Engineer: The target is a DnaD domain protein from Mycoplasmatota: MNNYGKLIKANLISFNTALLTNYKKLGLDEIDAIIILHLYHQKRDRDDFLSIRSLRLKMTIDQKRLSERIFKLVEQGFIDLFIEDGKKEQFSLNPTIEKLGLCFEENDEVDEQQERKELVQRIVEYTETSYQKTLSPTDLEIINGWVDEGYSYEQMTNAIFDSLKAKKMHLRYADAILISRNQKRNEVPVDPSIKEMLEQVYVKRR

The starting design is a 74-residue minibinder: SRELKKQLYRYRGRLAFGRSLRADLLDMLANDGTLSDDDRQFIRDYVAKVDRFIAKAIRMIPMLEQMIREAAAS

The two are predicted to dock like this:
């Protein structure tokens, strides 16, 4: 269970609000959502037994349709059913809470994708201003590759600036500069004989 | 182990629920005279799904019980 799911379970994020905001993303409809809300309220009253008859008294849906929906929710992993040693049958909404937590995590990932998109756009604007020309699809592939490699804004713009100083106003030249600088940093050598010797010493001491 | 016991408890709960649901669905087929032919066919299809759900629980429970016994003996 992720951190958002833990907050929902601890009542620091409202379960009701989390469900009502996200149930469509989970492939649930309004009937499914109302069933889960009733079960959540029932669980808060310390009644852990899943009773279709009791739920039907709280809803307008007929028993056949309600039974089908509850089976579907159990089978699809929204409601967990269990019997512990020496205890009676119980249900848990932990699987629903886990899925809601993933919805919140997905929203954070969308925010990260937006930040990546904005970084790419800043580099494009810097490059087009510096070179005084519009970038090609190949140029955009180069910039996207740099961002995927994890280069900072400063690393990328410094390489573009140095290409400008060399009067080579195209990204293939800046790419060669950026790769060369990063390879020199990544090639800070550990002497292979020293590395091999250290590995042999640590293995023998085990 | 804790995870093996959680899985065992889950299949016990699933088995009990599945059996109760199956009994209710079969009672509907036998005793509810208001069901259309389409309703009857949908219920029979769901009984088949419930039977596969029950069969999985029946297979898993003794396997998990044995795995828990073996883990406790080590």
């Amino acid at each position: 269970m992720n951190n958002y799911g833990k907050l929902i379970k601890a009542n620091l994020i409202s379960f009701n609000t989390a469900l009502l905001t996200n149930y469509k993303k989970l492939g649930l409809d309004e009937i499914d959502a109302i069933i889960i809300l009733h079960l959540y309220h029932q669980k808060r009253d310390r009644d852990d037994f899943l009773s279709i008859r009791s739920l039907r008294l709280k809803m307008t849906i007929d028993q056949k349709r309600l039974s089908e929906r509850i089976f579907k929710l159990v089978e699809q992993g929204f409601i967990d059913l269990f019997i512990e040693d020496g205890k009676k049958e119980q249900f848990s909404l932990n699987p629903t809470i886990e899925k809601l937590g993933l919805c919140f995590e997905e929203n954070d990932e969308v925010d990260e994708q937006q930040e990546r998109k904005e970084l790419v756009q800043r580099i494009v604007e810097y490059t087009e201003t510096s070179y005084q020309k519009t970038l090609s699809p190949t140029d955009l592939e180069i910039i996207n590759g740099w961002v995927d490699e994890g280069y900072s804004y400063e690393q990328m713009t410094n390489a573009i600036f140095d290409s400008l100083k060399a009067k080579k106003m195209h990204l293939r030249y800046a790419d060669a500069i950026l790769i060369s600088r990063n390879q020199k940093r990544n090639e800070v050598p550990v002497d292979p004989s020293i590395k091999e010797m250290l590995e042999q010493v640590y293995v023998k001491r085990r | 182990s804790r995870e093996l016991k959680k899985q065992l408890y889950r299949y016990r709960g699933r088995l009990a629920f599945g059996r109760s649901l199956r009994a209710d669905l079969l009672d509907m087929l036998a005793n509810d005279g208001t069901l259309s032919d389409d309703d009857r066919q949908f219920i029979r299809d769901y009984v088949a799904k419930v039977d596969r759900f029950i069969a999985k629980a029946i297979r898993m429970i003794p396997m998990l019980e044995q795995m828990i016994r073996e883990a406790a003996a080590s």

How does it sit?

Analyst: Every structure and binding outcome here is computed, not measured. Two binder helices meet the target. The first lies against a strand and loop spanning target Asp80 to Asp85 and reaches a hydrophobic patch around Phe71. The second follows the target helix from Lys64 to Val74.

Engineer: Could the substitution R12H weaken the interaction?

Analyst: Yes, the predictions suggest so. Arg12, in the first helix, forms a salt bridge with target Asp85. Histidine is shorter and mostly uncharged, probably a poor replacement, though the mutant's placement is too uncertain to tell.

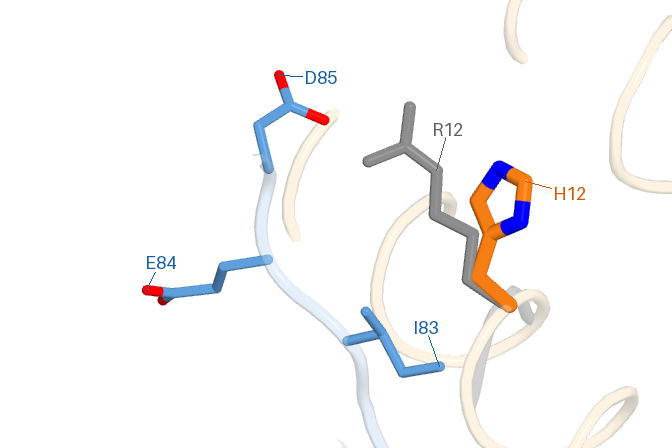
R12H near target Ile83, Glu84 and Asp85, with the old side chain gray, the new one orange and target residues blue. Each close-up shows one of several predicted models, with close polar atoms joined by dashes; the text goes by what most predictions agree on, which may be fewer bonds.

Engineer: Would the F17R mutant outcompete the working design?

Analyst: No, it is predicted to lose badly. Phe17, in the first helix, nestles among target Leu50, Ile70, Phe71, Val74 and Leu81. No reliable binding position emerges with arginine, plausibly because burying a charge there is costly.

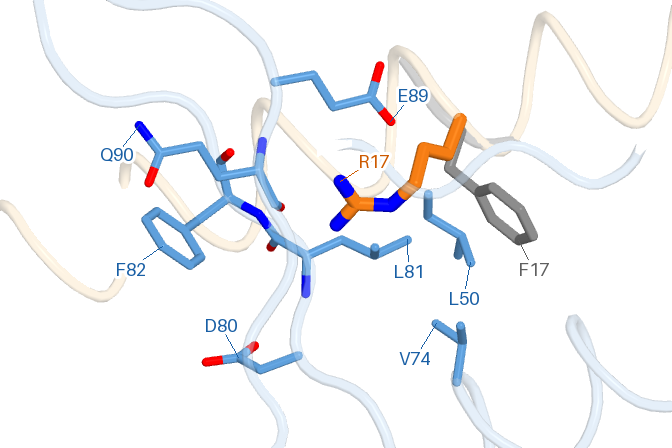
F17R, laid onto the earlier design's pose, near target Leu50, Val74 and Leu81.

Engineer: Does I43R improve, impair or maintain binding?

Analyst: It likely maintains it. Ile43, in the second helix, rests against target Lys64, while arginine pairs with target Glu68. That gain may be offset as binder Asp39 loses its salt bridge to Lys64 and Phe17 loses touch with target Val74.

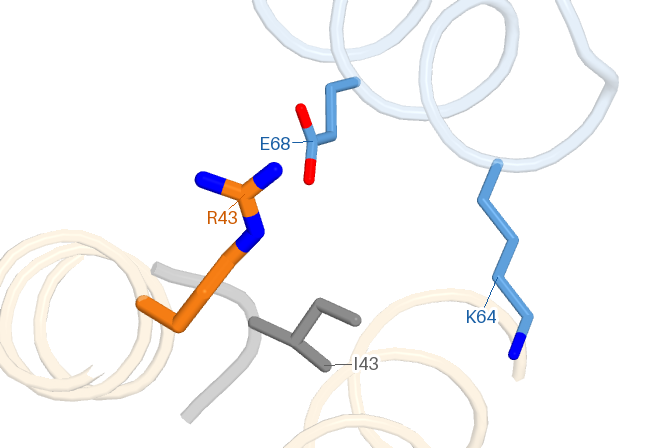
I43R with target Lys64 and Glu68.

Engineer: Suppose we swap in I43V and K56E. An upgrade?

Analyst: Yes, a predicted upgrade, and this becomes the working design. The contacts don't explain it. Val43 only grazes target Lys64, neither lysine nor glutamate at second-helix position 56 holds the target steadily, and Phe17 loses target Val74. Neither substitution can take sole credit.

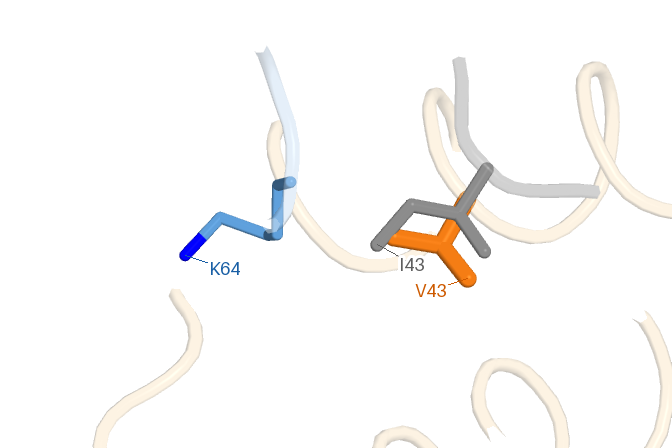
I43V with target Lys64.

Engineer: True or false: R10T would favor binding.

Analyst: True in the models, so Thr10 is carried forward. In the first helix, arginine's packing and salt bridge with target Asp80 give way to a hydrogen bond from threonine. Binder Phe53 also gains contact with target Glu75, so the benefit may be indirect.

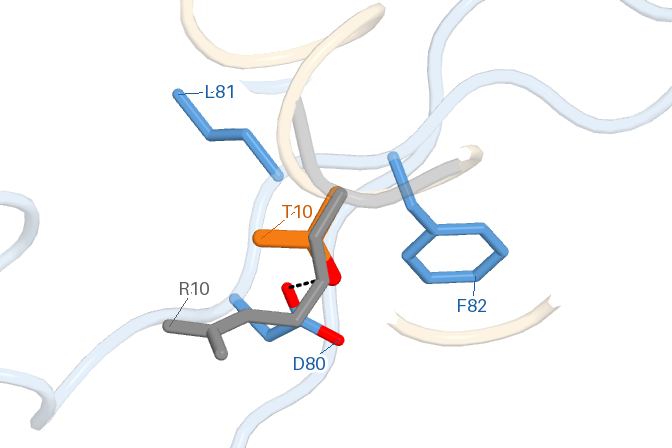
R10T with target Asp80, Leu81 and Phe82.

Engineer: Could Y46L weaken the interaction?

Analyst: Unlikely; predicted binding strengthens greatly, and Leu46 joins the working design. Tyr46, in the second helix, touches target Glu68 and Phe71 and hydrogen-bonds to the backbone of Ser67 and Glu68. Leucine drops those bonds but packs against all three. Its compact hydrophobic shape may seat the binder better: Phe17 regains target Leu50 and Val74, and Met28 regains target Gln63.

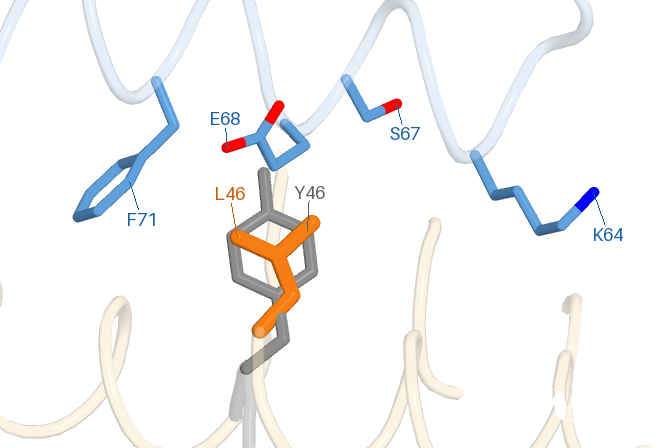
Y46L with target Ser67, Glu68 and Phe71.

Engineer: Would F17M outcompete the working design?

Analyst: No, it would plausibly lose. Methionine keeps target Val74 and Leu81 but misses Leu50, Ile70 and Phe71, suggesting that a flexible chain fills the patch less well than a ring. Binder Arg14 also loses a hydrogen bond to the Val74 backbone.

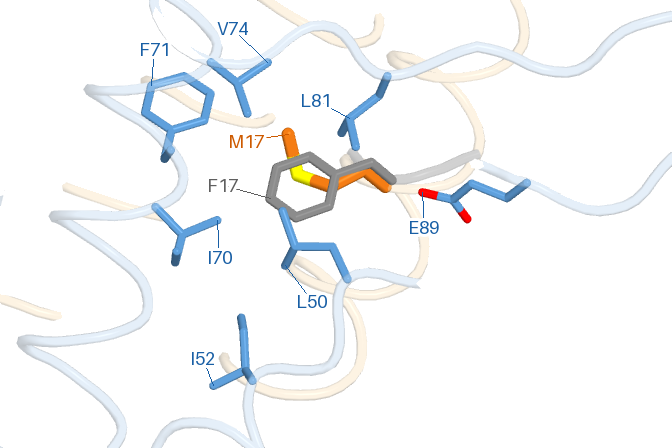
F17M with target Leu50, Ile70, Phe71, Val74 and Leu81.

Engineer: What is the estimate for F17Y together with D39N?

Analyst: They likely impair binding. Tyrosine retains the ring's contacts and adds a hydrogen bond to target Phe71's backbone. Asn39, in the second helix, still touches target Lys64 but cannot form aspartate's salt bridge. Either the lost charge or a hydroxyl in an oily patch could be responsible.

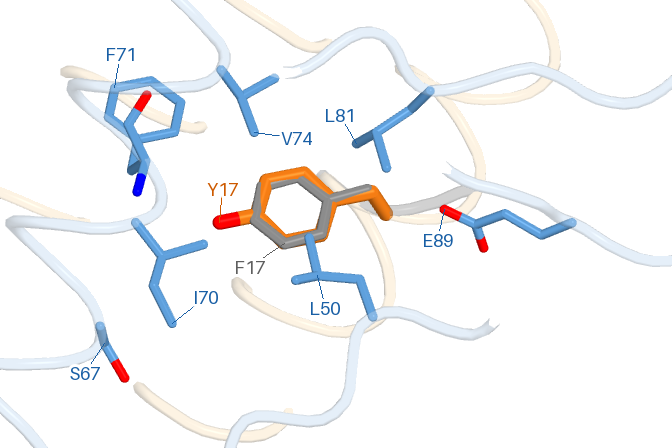
F17Y with target Leu50, Ile70, Phe71, Val74 and Leu81.

Engineer: Would swapping in L46A be an upgrade?

Analyst: No, a large predicted downgrade. Alanine has no lasting contact where leucine covers target Ser67, Glu68 and Phe71, so it probably leaves a gap. Binder Arg14's hydrogen bond goes too.

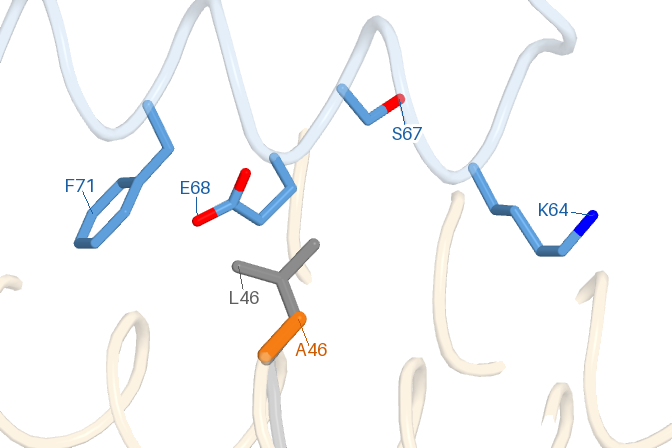
L46A with target Ser67, Glu68 and Phe71.

Engineer: True or false: F17Q would favor binding.

Analyst: False; it is expected to disfavor binding strongly. The mutant has no dependable modelled position on the target. A polar amide presumably cannot replace the ring among hydrophobic side chains.

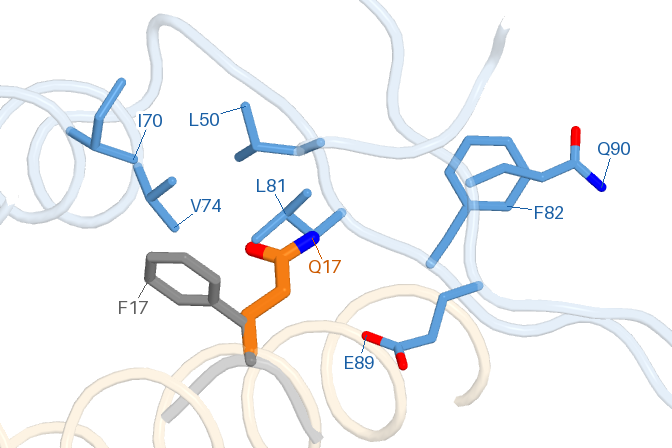
F17Q, laid onto the earlier design's pose, near target Leu50, Ile70, Val74 and Leu81.

Engineer: Could going back with T10R weaken the interaction?

Analyst: Unlikely; predicted binding stays similar. Arginine restores the salt bridge to target Asp80 in place of threonine's hydrogen bond, while binder Arg14 loses its backbone bond. Threonine's earlier advantage may depend on the rest of the design, which now includes Leu46. We keep Thr10.

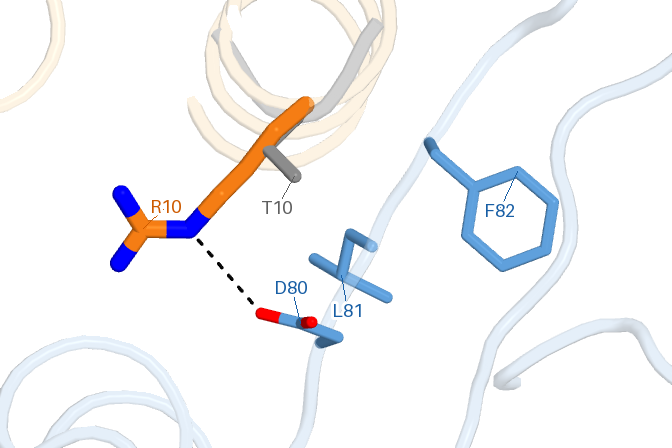
T10R with target Asp80, Leu81 and Phe82.

Engineer: Would a mutant with Y9V and L21R outcompete the working design?

Analyst: No, it is predicted to fall far behind. Both sit in the first helix. Val9 keeps tyrosine's backbone hydrogen bond to target Ile83 and picks up Phe82, but loses the packing and hydrogen bond with Asp85. Arg21 reaches target Ile52, yet brings a charge beside Phe71, where leucine sits. Binder Thr10, Arg14 and Phe17 also lose contacts. Either substitution could be to blame.

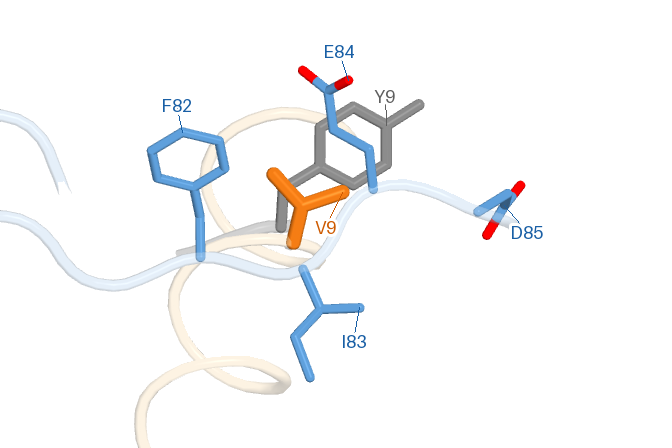
Y9V with target Phe82, Ile83, Glu84 and Asp85.

Engineer: Does K49R improve, impair or maintain binding?

Analyst: It likely maintains it, so Lys49 stays. Both side chains lean on target Phe71 from the second helix, and arginine adds salt bridges to target Glu68 and Glu75. Such pairs may gain little over contact with water.

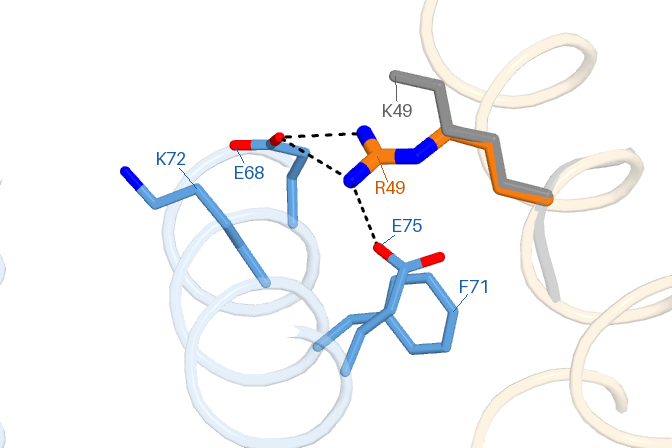
K49R with target Glu68, Phe71 and Glu75.

Engineer: Suppose we swap in D39K and V43D. An upgrade?

Analyst: No, a steep downgrade in the models. The salt bridge to target Lys64 moves from position 39 to Asp43, and Lys39 finds no stable partner. Binder Phe42 loses target Lys64 and Arg65, and Leu46 loses target Ser67. Charge repulsion or disturbed packing could contribute, but the substitutions can't be separated.

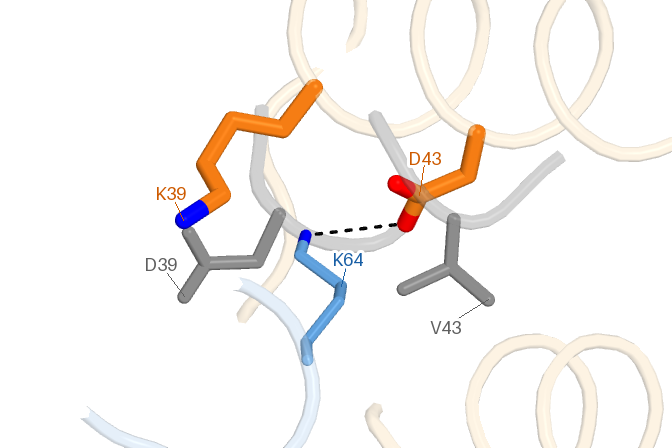
V43D and D39K with target Lys64.

Engineer: True or false: L46S would favor binding.

Analyst: False; the prediction is weaker binding. Serine just brushes target Glu68, giving up leucine's hold on Ser67 and Phe71, which again suggests a need for hydrophobic bulk. The contacts don't settle why it suffers less than alanine.

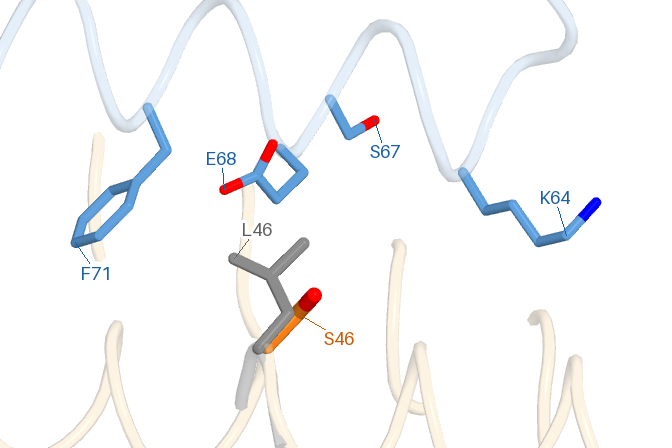
L46S with target Ser67, Glu68 and Phe71.

Engineer: Could A16H weaken the interaction?

Analyst: Unlikely; it should stay similar in the models, and we keep alanine. Ala16, in the first helix, touches target Glu89. Histidine hydrogen-bonds to that loop residue and reaches target Ile83, perhaps too peripherally to matter.

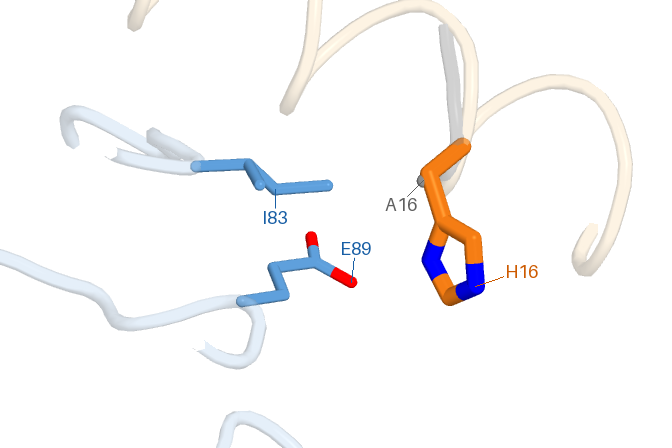
A16H with target Ile83 and Glu89.

Engineer: Would F17V outcompete the working design?

Analyst: No, it is expected to lose by a wide margin. Valine touches only target Leu81, apparently too short to span the patch. Binder Leu21 gains target Ile52 and Ser67, but Thr10 and Arg14 lose their hydrogen bonds.

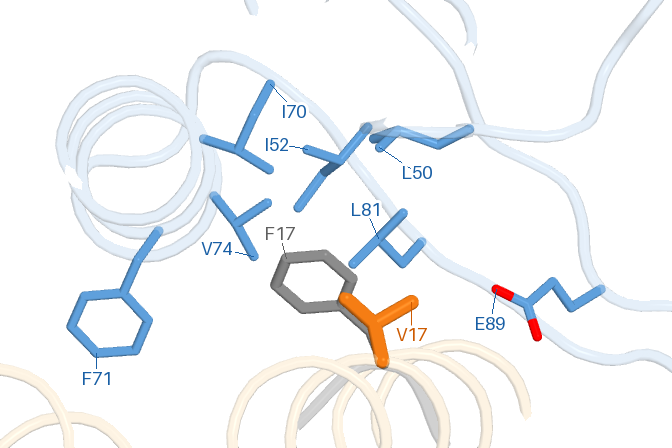
F17V with target Leu50, Ile70, Phe71, Val74 and Leu81.

Engineer: And the estimate for M28L?

Analyst: It likely maintains binding, so Met28 stays. At this first-helix position, both side chains lie against target Gln63 and Lys64, suggesting that either nonpolar shape serves.

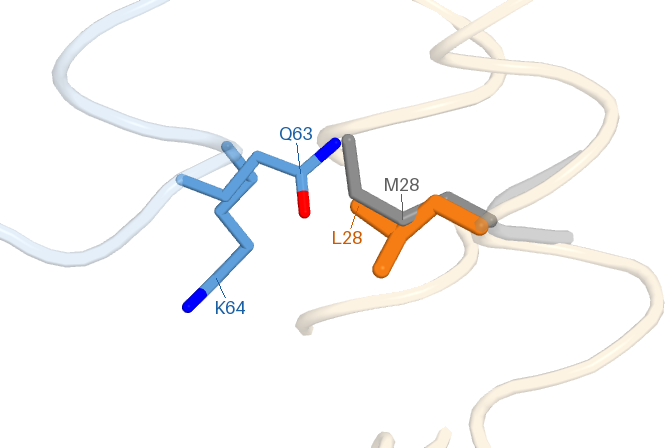
M28L with target Gln63 and Lys64.

Engineer: Which design is best overall?

Analyst: The one carrying R10T, I43V, Y46L and K56E, with a confidently modelled interface and far better predicted binding than the start: SRELKKQLYTYRGRLAFGRSLRADLLDMLANDGTLSDDDRQFVRDLVAKVDRFIAEAIRMIPMLEQMIREAAAS

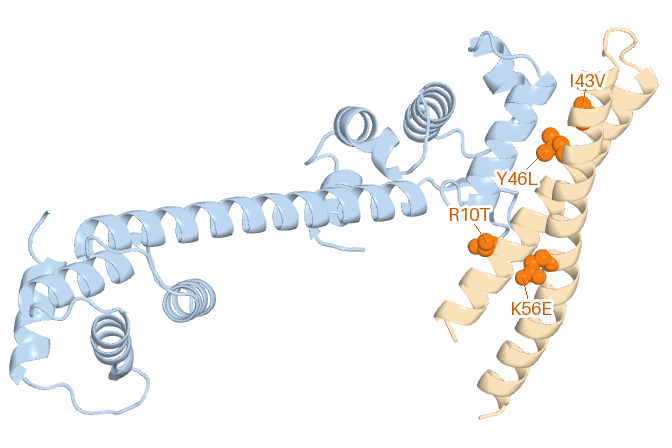
The final complex, with the target pale blue, the binder pale orange and side chains that differ from the start as orange spheres.

Engineer: What does this target want from a binder?

Analyst: Above all, the predictions favor well-fitted hydrophobic side chains around target Phe71. Binder position 17 does best with phenylalanine, spanning target Leu50, Ile70, Phe71, Val74 and Leu81. Position 46 favors leucine against the target helix, with binder Leu21, Val50 and Phe53 also surrounding Phe71.

Along the target's strand and loop, the models favor Arg12 for Asp85 and accept threonine or arginine at position 10 for Asp80. Keeping binder Tyr9, Leu21 and Asp39, which pairs with target Lys64, looks prudent, though they change only in double mutants. Positions 16, 28 and 49 tolerate the alternatives tried.

The predictions argue against charged, polar or smaller replacements at 17, against tyrosine or very small residues at 46, and against assuming that an extra salt bridge or hydrogen bond means tighter binding.